# Designing an antibody Fv against cystatin Hv-CPI6

Target, cystatin Hv-CPI6 from Cucumis: MGRAEPIKDVNDSEVKFAAGQAVKIHNDQKHDTLVFIRVVNGLKQEVDTAKLYSLLIEATNGDGTHWGYIAKIKLWPKAPSHYDPYSHTFELISWEDPLKFWN

Starting Fv: VH: EVQLVESGGGLVQPGGSLRLSCVASGFTFSSYAMNWVRQAPGKGLEWLSYISSSGSSIYYADSVKGRFTISRDNAKNSMYLQMNSLRAEDTAVYYCVRELDPEEIGEITNAFASWGQGTLVTVSS VL: DIVMTQSPLSLPVTPGEPASISCRSSQSLLQVGITFLDWYLQKPGQSPQLLIYLASKRASGVPDRFSGSGSGTDFTLKISRVEAEDVGVYYCMQSLDDPTFGQGTRLEIK

Predicted starting complex, target first:
Amino acid sequence: MGRAEPIKDVNDSEVKFAAGQAVKIHNDQKHDTLVFIRVVNGLKQEVDTAKLYSLLIEATNGDGTHWGYIAKIKLWPKAPSHYDPYSHTFELISWEDPLKFWN
Amino acid sequence: EVQLVESGGGLVQPGGSLRLSCVASGFTFSSYAMNWVRQAPGKGLEWLSYISSSGSSIYYADSVKGRFTISRDNAKNSMYLQMNSLRAEDTAVYYCVRELDPEEIGEITNAFASWGQGTLVTVSS
Amino acid sequence: DIVMTQSPLSLPVTPGEPASISCRSSQSLLQVGITFLDWYLQKPGQSPQLLIYLASKRASGVPDRFSGSGSGTDFTLKISRVEAEDVGVYYCMQSLDDPTFGQGTRLEIK
């Protein structure tokens, strides 16, 4: 297991992709309609062959109100294939209900 | 019982080299990240270096970068600190440190839970 | 580096009285609802021992007279009733980035 450390670039494509997947999985599991806006900050950690992202995600329910959500999501690289050589497997580990977003 | 035993300290001249060892027991060494921390006599604590459980991630404090090298041998339950180009200000007790077990407590933390007894390094003419 | 500043640096205390130690970081230690602030006690002649992790959680075997609080940049360690075995130097540490320690607070019996 690796040390939990801050994500230096929250706009990195893998970080944004993991955040988007976390929102998608949450919406599917809870029958919610959140729209991902951005990653505010986060931690990354190596866990065996996976990456664990702990992300503070800004999202909205479409009423113009933005909320902060904390999600922990694991990501594994899939074995390359002829059809999909770069896809990942995701597991949403936890999702915390929103509190007021920084004001 | 978690045990960390440092060895290899001693007296060395400025510009010299020394290799510290830390032998671990009482836990699965290969599953844990490890750290070196030092304390100059009568002074505070200074983190020096980190190595991940597999050895794939390594970090150094600026004060020792380029002079010190951390390594580990998981088959021997051992961690090492190779110290080169030693200076008087490197005189300190050197501690081997294991982080808190996040699986046991169920939370993400980098806290230093287990410390060895320390080994003294004296750099003097 | 994140600079950790402790106050006071010396704290004489009468046994049975409360004690309070302050720690301030040069930037927020809060990331994703996690606060990377830990407290250690080094008793005379001993290695440091973990007291508090995640700003407020007691390590195993630490008496409940020890409590930690704070979020962001301002942190406090409190001892509700100081006992003779509490003598030593207290260090705060941030572990959000490359770890750095405060200067230490020496707690002594008056």

## The site

The site combines the target's N-terminal segment, Met1 to Pro6, with a face of strands that includes Leu43, Ser54 to Leu56 and Lys72. Antibody residues carry H: or L: for the heavy or light chain, and target residues have no prefix. Numbering is sequential along each chain and follows no antibody scheme.

In the starting design, H:Tyr50, H:Asn110 and L:Asp98 gather around Arg3, while L:Gln31, L:Val32 and L:Phe36 lie against Leu43. Every binding outcome here is a prediction drawn from a modeled interface, so neither structures nor outcomes are measured. Each mutant is compared with the parent sequence, meaning the best design up to that point.

## CDR-H3 and CDR-L1 against the target

Mutating H:asparagine 110 to tyrosine gives a predicted loss. The asparagine rests against Arg3 and hydrogen bonds to the backbone of Ala4. The mutant cannot be placed reliably on the target, so its contacts are unknown, but a large ring is unlikely to reproduce that short-range bond.

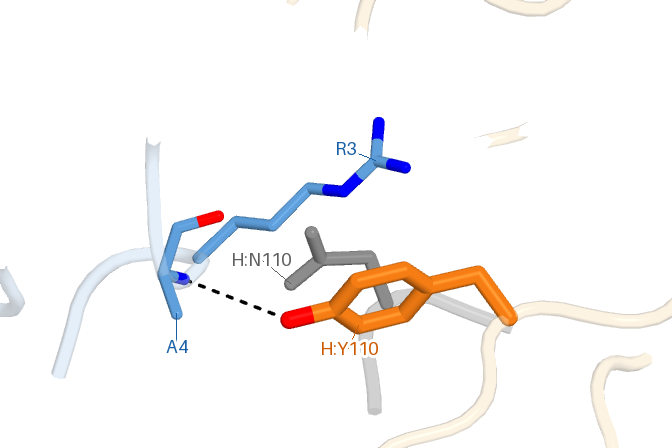
H:asparagine 110 to tyrosine, with the old side chain in gray, the new one in orange, and target residues Arg3 and Ala4 in blue. Each close-up shows one of several predicted models, with close polar atoms joined by dashes; the text goes by what most predictions agree on, which may be fewer bonds.

With H:isoleucine 108 changed to glycine, the Fv is predicted to bind worse. The isoleucine lies against Lys72, whereas the mutant has no dependable bound structure. Glycine probably gives up that packing and may also loosen the loop.

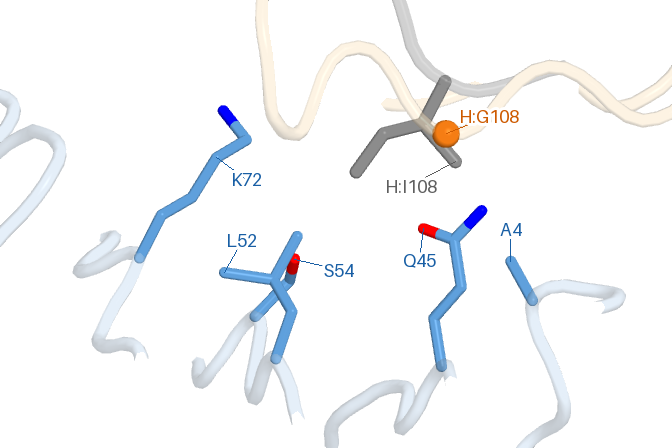
H:isoleucine 108 to glycine, with target Ala4, Gln45, Leu52, Ser54 and Lys72.

Changing L:glycine 33 to leucine leaves predicted binding about the same. This CDR-L1 glycine only grazes Ile70, while leucine settles against Ile70 and Leu99, and H:Tyr59 adds packing with Glu5. The extra contact brings no clear benefit, so the starting design remains the parent sequence.

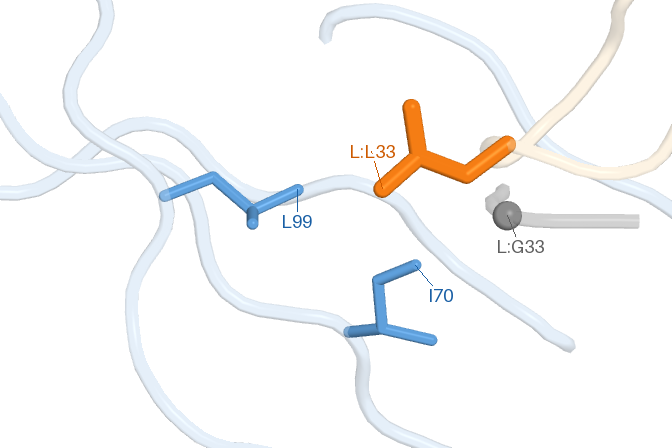
L:glycine 33 to leucine, with target Ile70 and Leu99.

## CDR-H3 along the N-terminal segment

The mutation of H:proline 102 to serine brings a predicted gain and is carried forward. Both residues sit against Met1, but in the mutant the neighboring H:Glu103 reaches Met1 too. Removing the proline ring may free the backbone to fit the target's N-terminus more closely.

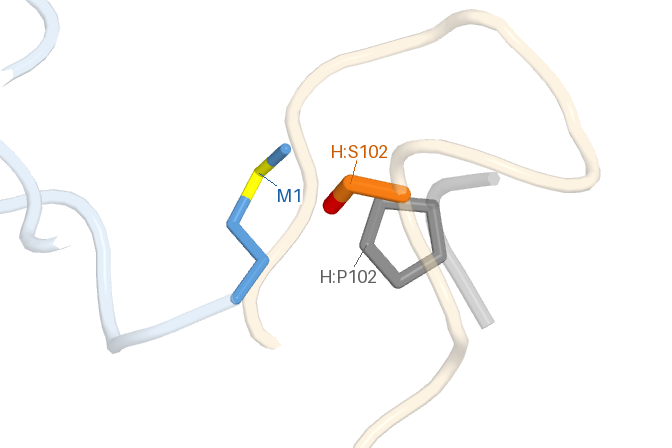
H:proline 102 to serine, beside target Met1.

On this new parent sequence, H:asparagine 110 to aspartate produces a large predicted loss. Asparagine touches Arg3 and Ala4 and bonds to the Ala4 backbone, while the mutant's placement is uncertain. Aspartate has nearly the same shape, which suggests that the trouble is its charge or its lack of an amide to donate a hydrogen bond.

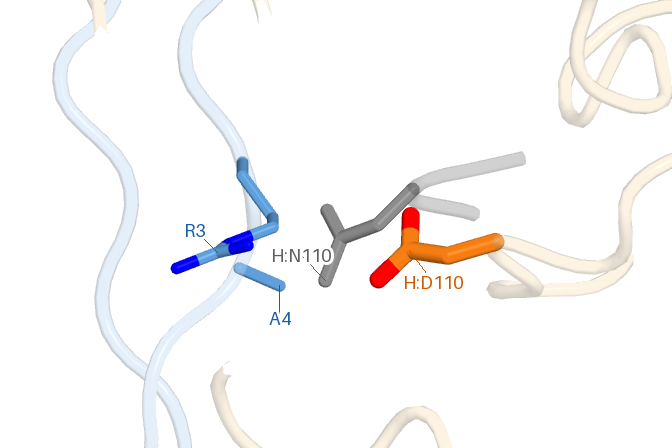
H:asparagine 110 to aspartate, with target Arg3 and Ala4.

The mutant with H:asparagine 110 changed to phenylalanine is predicted to bind far worse. No trustworthy structure shows what replaces the contacts with Arg3 and Ala4. Taken with tyrosine and aspartate, this implies a preference for a compact, neutral side chain that can bond to the backbone.

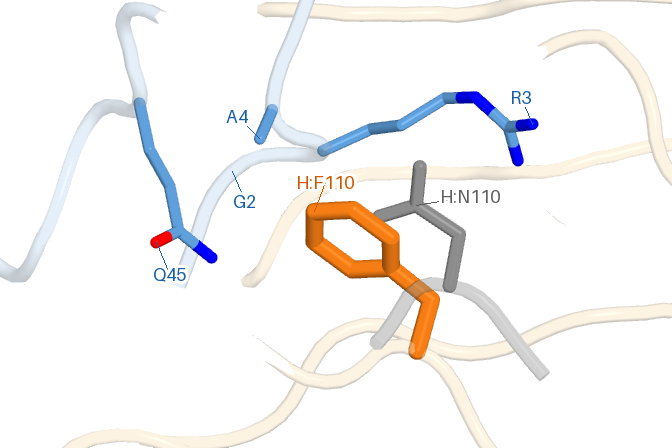
H:asparagine 110 to phenylalanine, with target Gly2, Arg3, Ala4 and Gln45.

Together, H:serine 102 to threonine and H:glycine 106 to asparagine give a predicted gain, and both enter the parent sequence. Where serine packed against Met1, threonine only brushes Met1 and Gln45. Position 106 has no lasting target contact before or after. In CDR-H2, H:Ser53 gains packing and a backbone-to-backbone hydrogen bond with Met1. The benefit may therefore be indirect, and this mutant cannot assign it to either mutation.

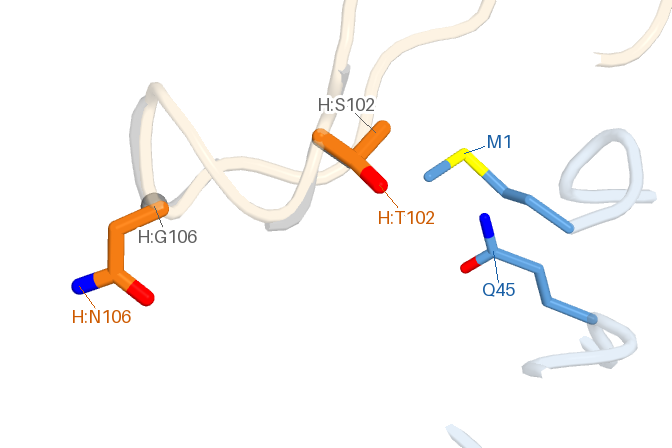
H:serine 102 to threonine and H:glycine 106 to asparagine, with target Met1 and Gln45.

Mutating H:glutamate 103 to leucine results in a large predicted loss. In the parent sequence the glutamate sits near Asp48, which is also negative, and leucine makes no consistent contact with the target. Relieving a like-charge pair might be expected to help, so these contacts do not explain the result.

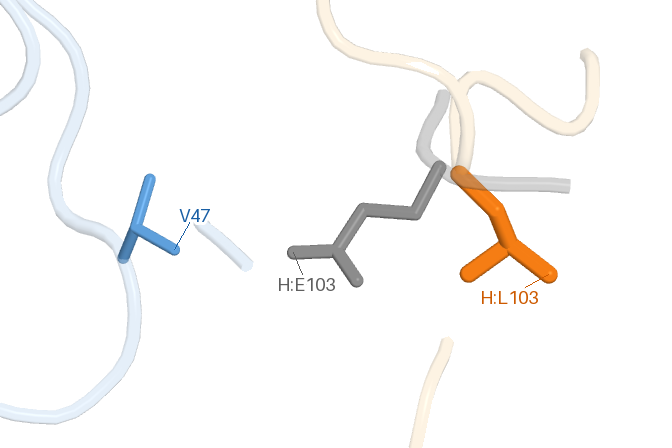
H:glutamate 103 to leucine, with target Val47.

With H:aspartate 101 changed to asparagine, the design is predicted to bind better and becomes the parent sequence. Either residue makes only glancing contact with Met1. Next door, H:Thr102 now packs against Met1, while H:Ser56 loses a hydrogen bond to Glu46. Removing the charge may help the loop settle around the N-terminus.

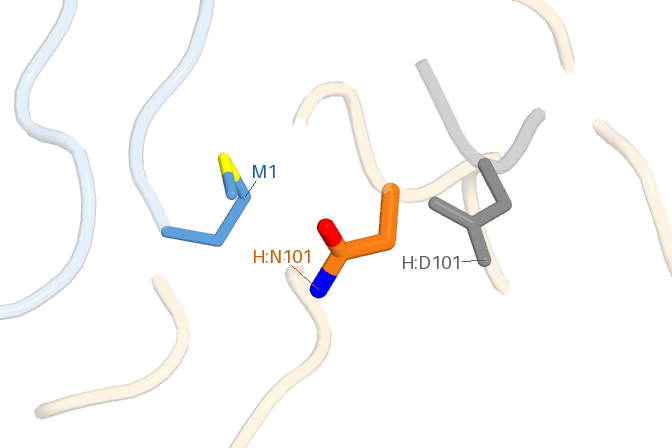
H:aspartate 101 to asparagine, beside target Met1.

## The strand face and its neighboring loops

Trimming L:isoleucine 34 to valine makes no real difference to predicted binding, and isoleucine stays. Both branched hydrophobic side chains rest on Leu43, so the extra carbon of isoleucine appears dispensable.

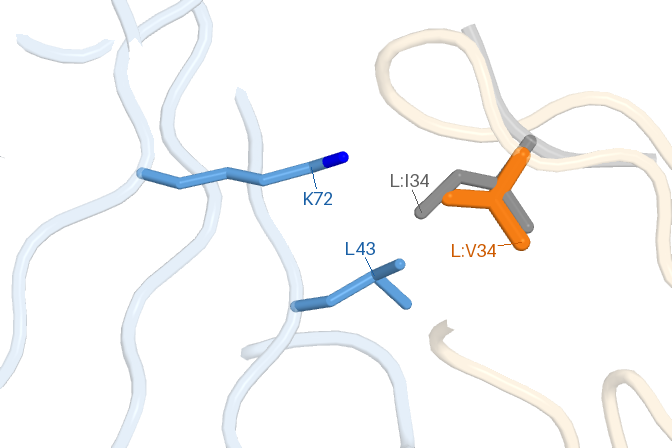
L:isoleucine 34 to valine, with target Leu43 and Lys72.

Repeated on the current parent sequence, H:asparagine 110 to aspartate again gives a large predicted loss. The asparagine still touches Arg3 and Ala4 and bonds to the Ala4 backbone, and the mutant has no well-defined binding mode. The intervening CDR-H3 mutations do not appear to ease the need for this amide.

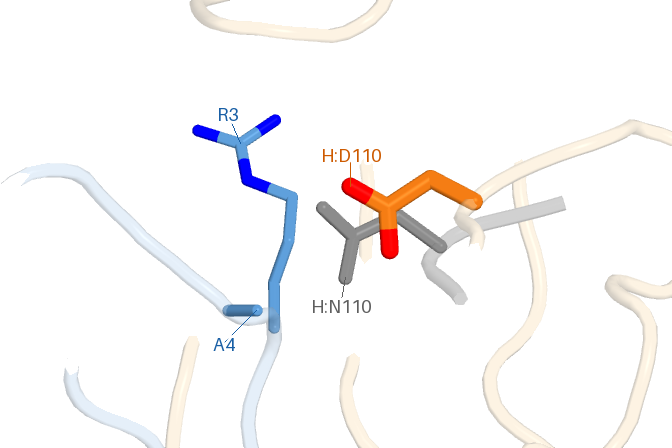
H:asparagine 110 to aspartate, beside target Arg3 and Ala4.

A double mutant, H:glutamate 103 to leucine with L:isoleucine 34 to valine, is predicted to bind worse. In this parent sequence the glutamate lies against Met1 and Val47 and, though still near Asp48, forms a salt bridge with Lys74. Leucine keeps the packing but loses the salt bridge, and valine keeps the contact with Leu43. Since valine alone was neutral, position 103 is the likelier cause.

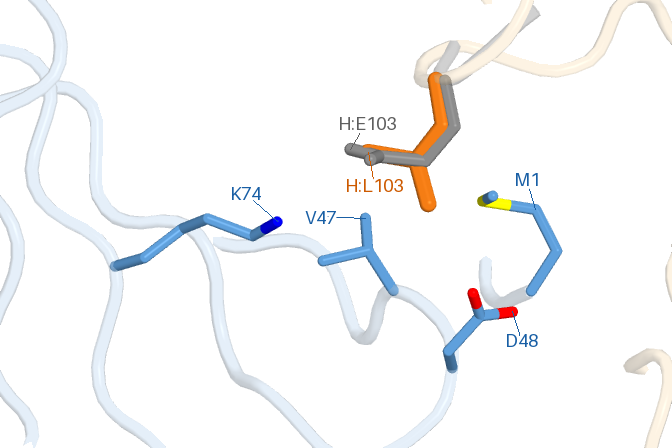
H:glutamate 103 to leucine, with target Met1, Val47, Asp48 and Lys74.

Pairing H:glutamate 103 to leucine with L:glutamine 31 to serine also yields a predicted loss. Serine touches Leu43 as glutamine did, and leucine again holds Met1 and Val47 without the bridge to Lys74. The serine is not tested alone, so its share is unknown, but the result fits the other mutants with leucine at 103.

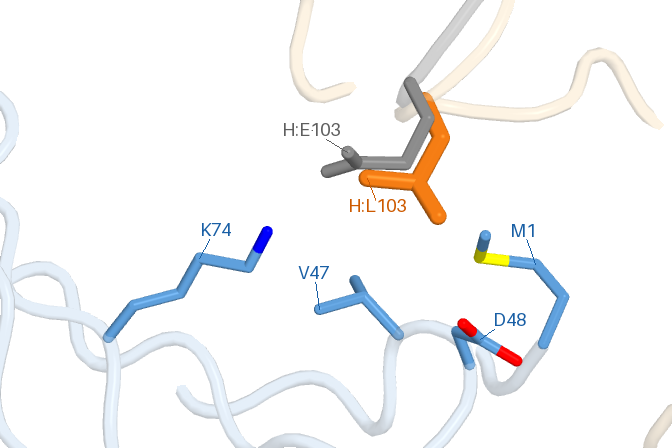
H:glutamate 103 to leucine, among target Met1, Val47, Asp48 and Lys74.

Returning H:threonine 102 to serine leaves the prediction essentially unchanged, and threonine is retained. Both hydroxyl side chains hydrogen bond to Gln45, though only threonine also packs against Met1 here. Its methyl group seems to add little. That hints that H:Asn106 contributed to the earlier paired gain, although position 101 has changed since then.

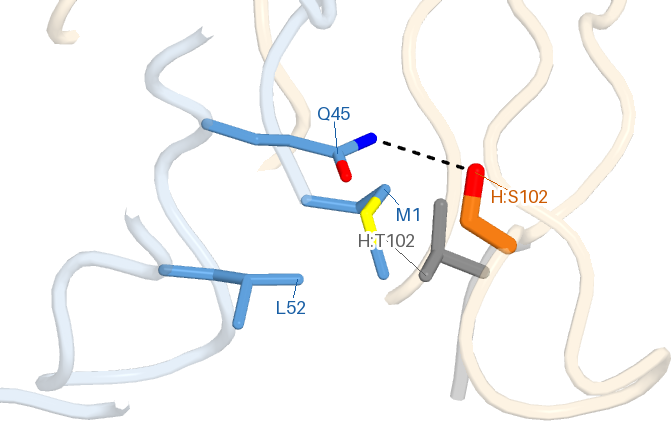
H:threonine 102 to serine, with target Met1, Gln45 and Leu52.

When H:isoleucine 105 to threonine is combined with H:asparagine 110 to aspartate, the Fv is predicted to bind far worse. The isoleucine has no persistent target contact, while the asparagine holds Arg3 and Ala4. The mutant's model is too uncertain to read contacts from. Aspartate alone causes a large predicted loss on this parent sequence, so little can be learned about the threonine.

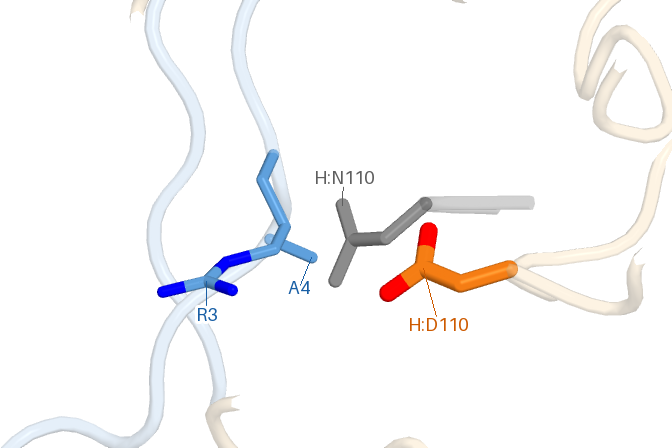
H:asparagine 110 to aspartate, shown with target Arg3 and Ala4.

Changing L:glycine 33 to isoleucine leads to a large predicted loss. Glycine only skims Ile70, whereas isoleucine presses against Ile70 and Phe101. New contacts also form between H:Tyr50 and Gly2, L:Gln31 and Pro6, and L:Val32 and Ile70, but L:Val32 loses Ser54, Leu55 and Leu56. Leucine was tolerated here on an earlier parent sequence, so size alone is an unlikely cause. Isoleucine branches next to the backbone, which may reshape CDR-L1 and shift the valine off that strand.

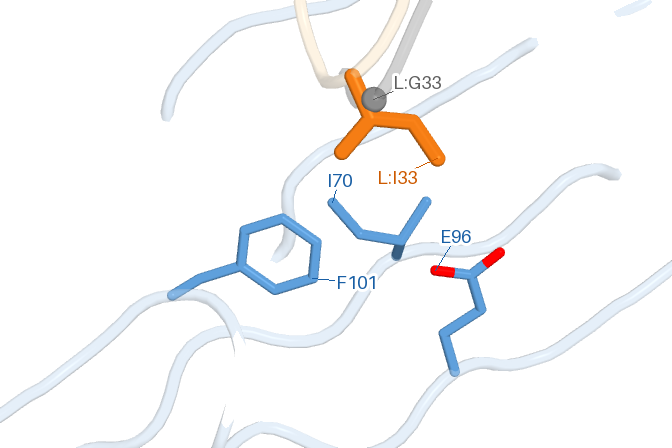
L:glycine 33 to isoleucine, with target Ile70, Glu96 and Phe101.

## The whole interface

The best design overall: VH: EVQLVESGGGLVQPGGSLRLSCVASGFTFSSYAMNWVRQAPGKGLEWLSYISSSGSSIYYADSVKGRFTISRDNAKNSMYLQMNSLRAEDTAVYYCVRELNTEEINEITNAFASWGQGTLVTVSS VL: DIVMTQSPLSLPVTPGEPASISCRSSQSLLQVGITFLDWYLQKPGQSPQLLIYLASKRASGVPDRFSGSGSGTDFTLKISRVEAEDVGVYYCMQSLDDPTFGQGTRLEIK

It differs from the start by three CDR-H3 mutations: H:aspartate 101 to asparagine, H:proline 102 to threonine and H:glycine 106 to asparagine. It is predicted to bind far better than the starting Fv, with moderate confidence in the modeled interface.

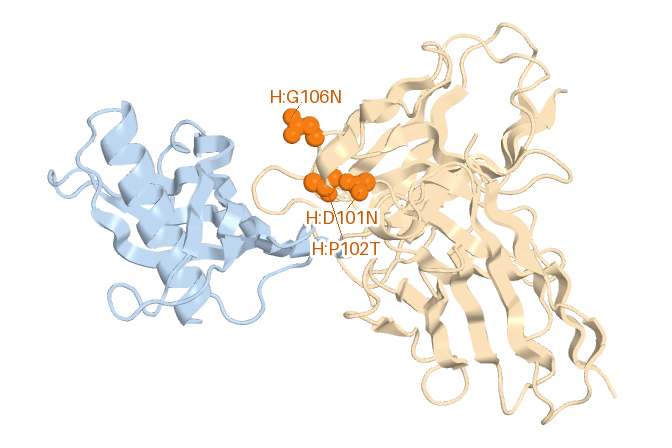
The final complex, with the target in pale blue, the binder in pale orange, and the side chains that differ from the start as orange spheres.

The predictions favor a binder that holds the target's N-terminal segment with well-placed polar groups. H:Ser53, H:Tyr50 and H:Asn110 bond to the backbone of Met1, Arg3 and Ala4 respectively, while H:Tyr59 bonds to Glu5 and L:Asp98 pairs with Arg3. Of these, only H:Asn110 is tested by mutation, and it is preferred over every replacement tried. Near Met1 and Gln45, the models favor neutral asparagine at H:101 and a small hydroxyl side chain at H:102, possibly helped by asparagine at H:106.

On the strand face, they favor glutamate at H:103, within reach of Lys74, and the hydrophobic bulk of H:Ile108 against Leu52 and Lys72. CDR-L1 covers Leu43, with L:Val32 seated on Ser54 to Leu56 and either isoleucine or valine at L:34. The predictions argue against aspartate or an aromatic ring at H:110, glycine at H:108, leucine at H:103, proline at H:102 and isoleucine at L:33. Adding hydrophobic bulk brings no predicted gain anywhere it is tried, so the better prospect is to keep the existing anchors and make small polar changes in the loop around them.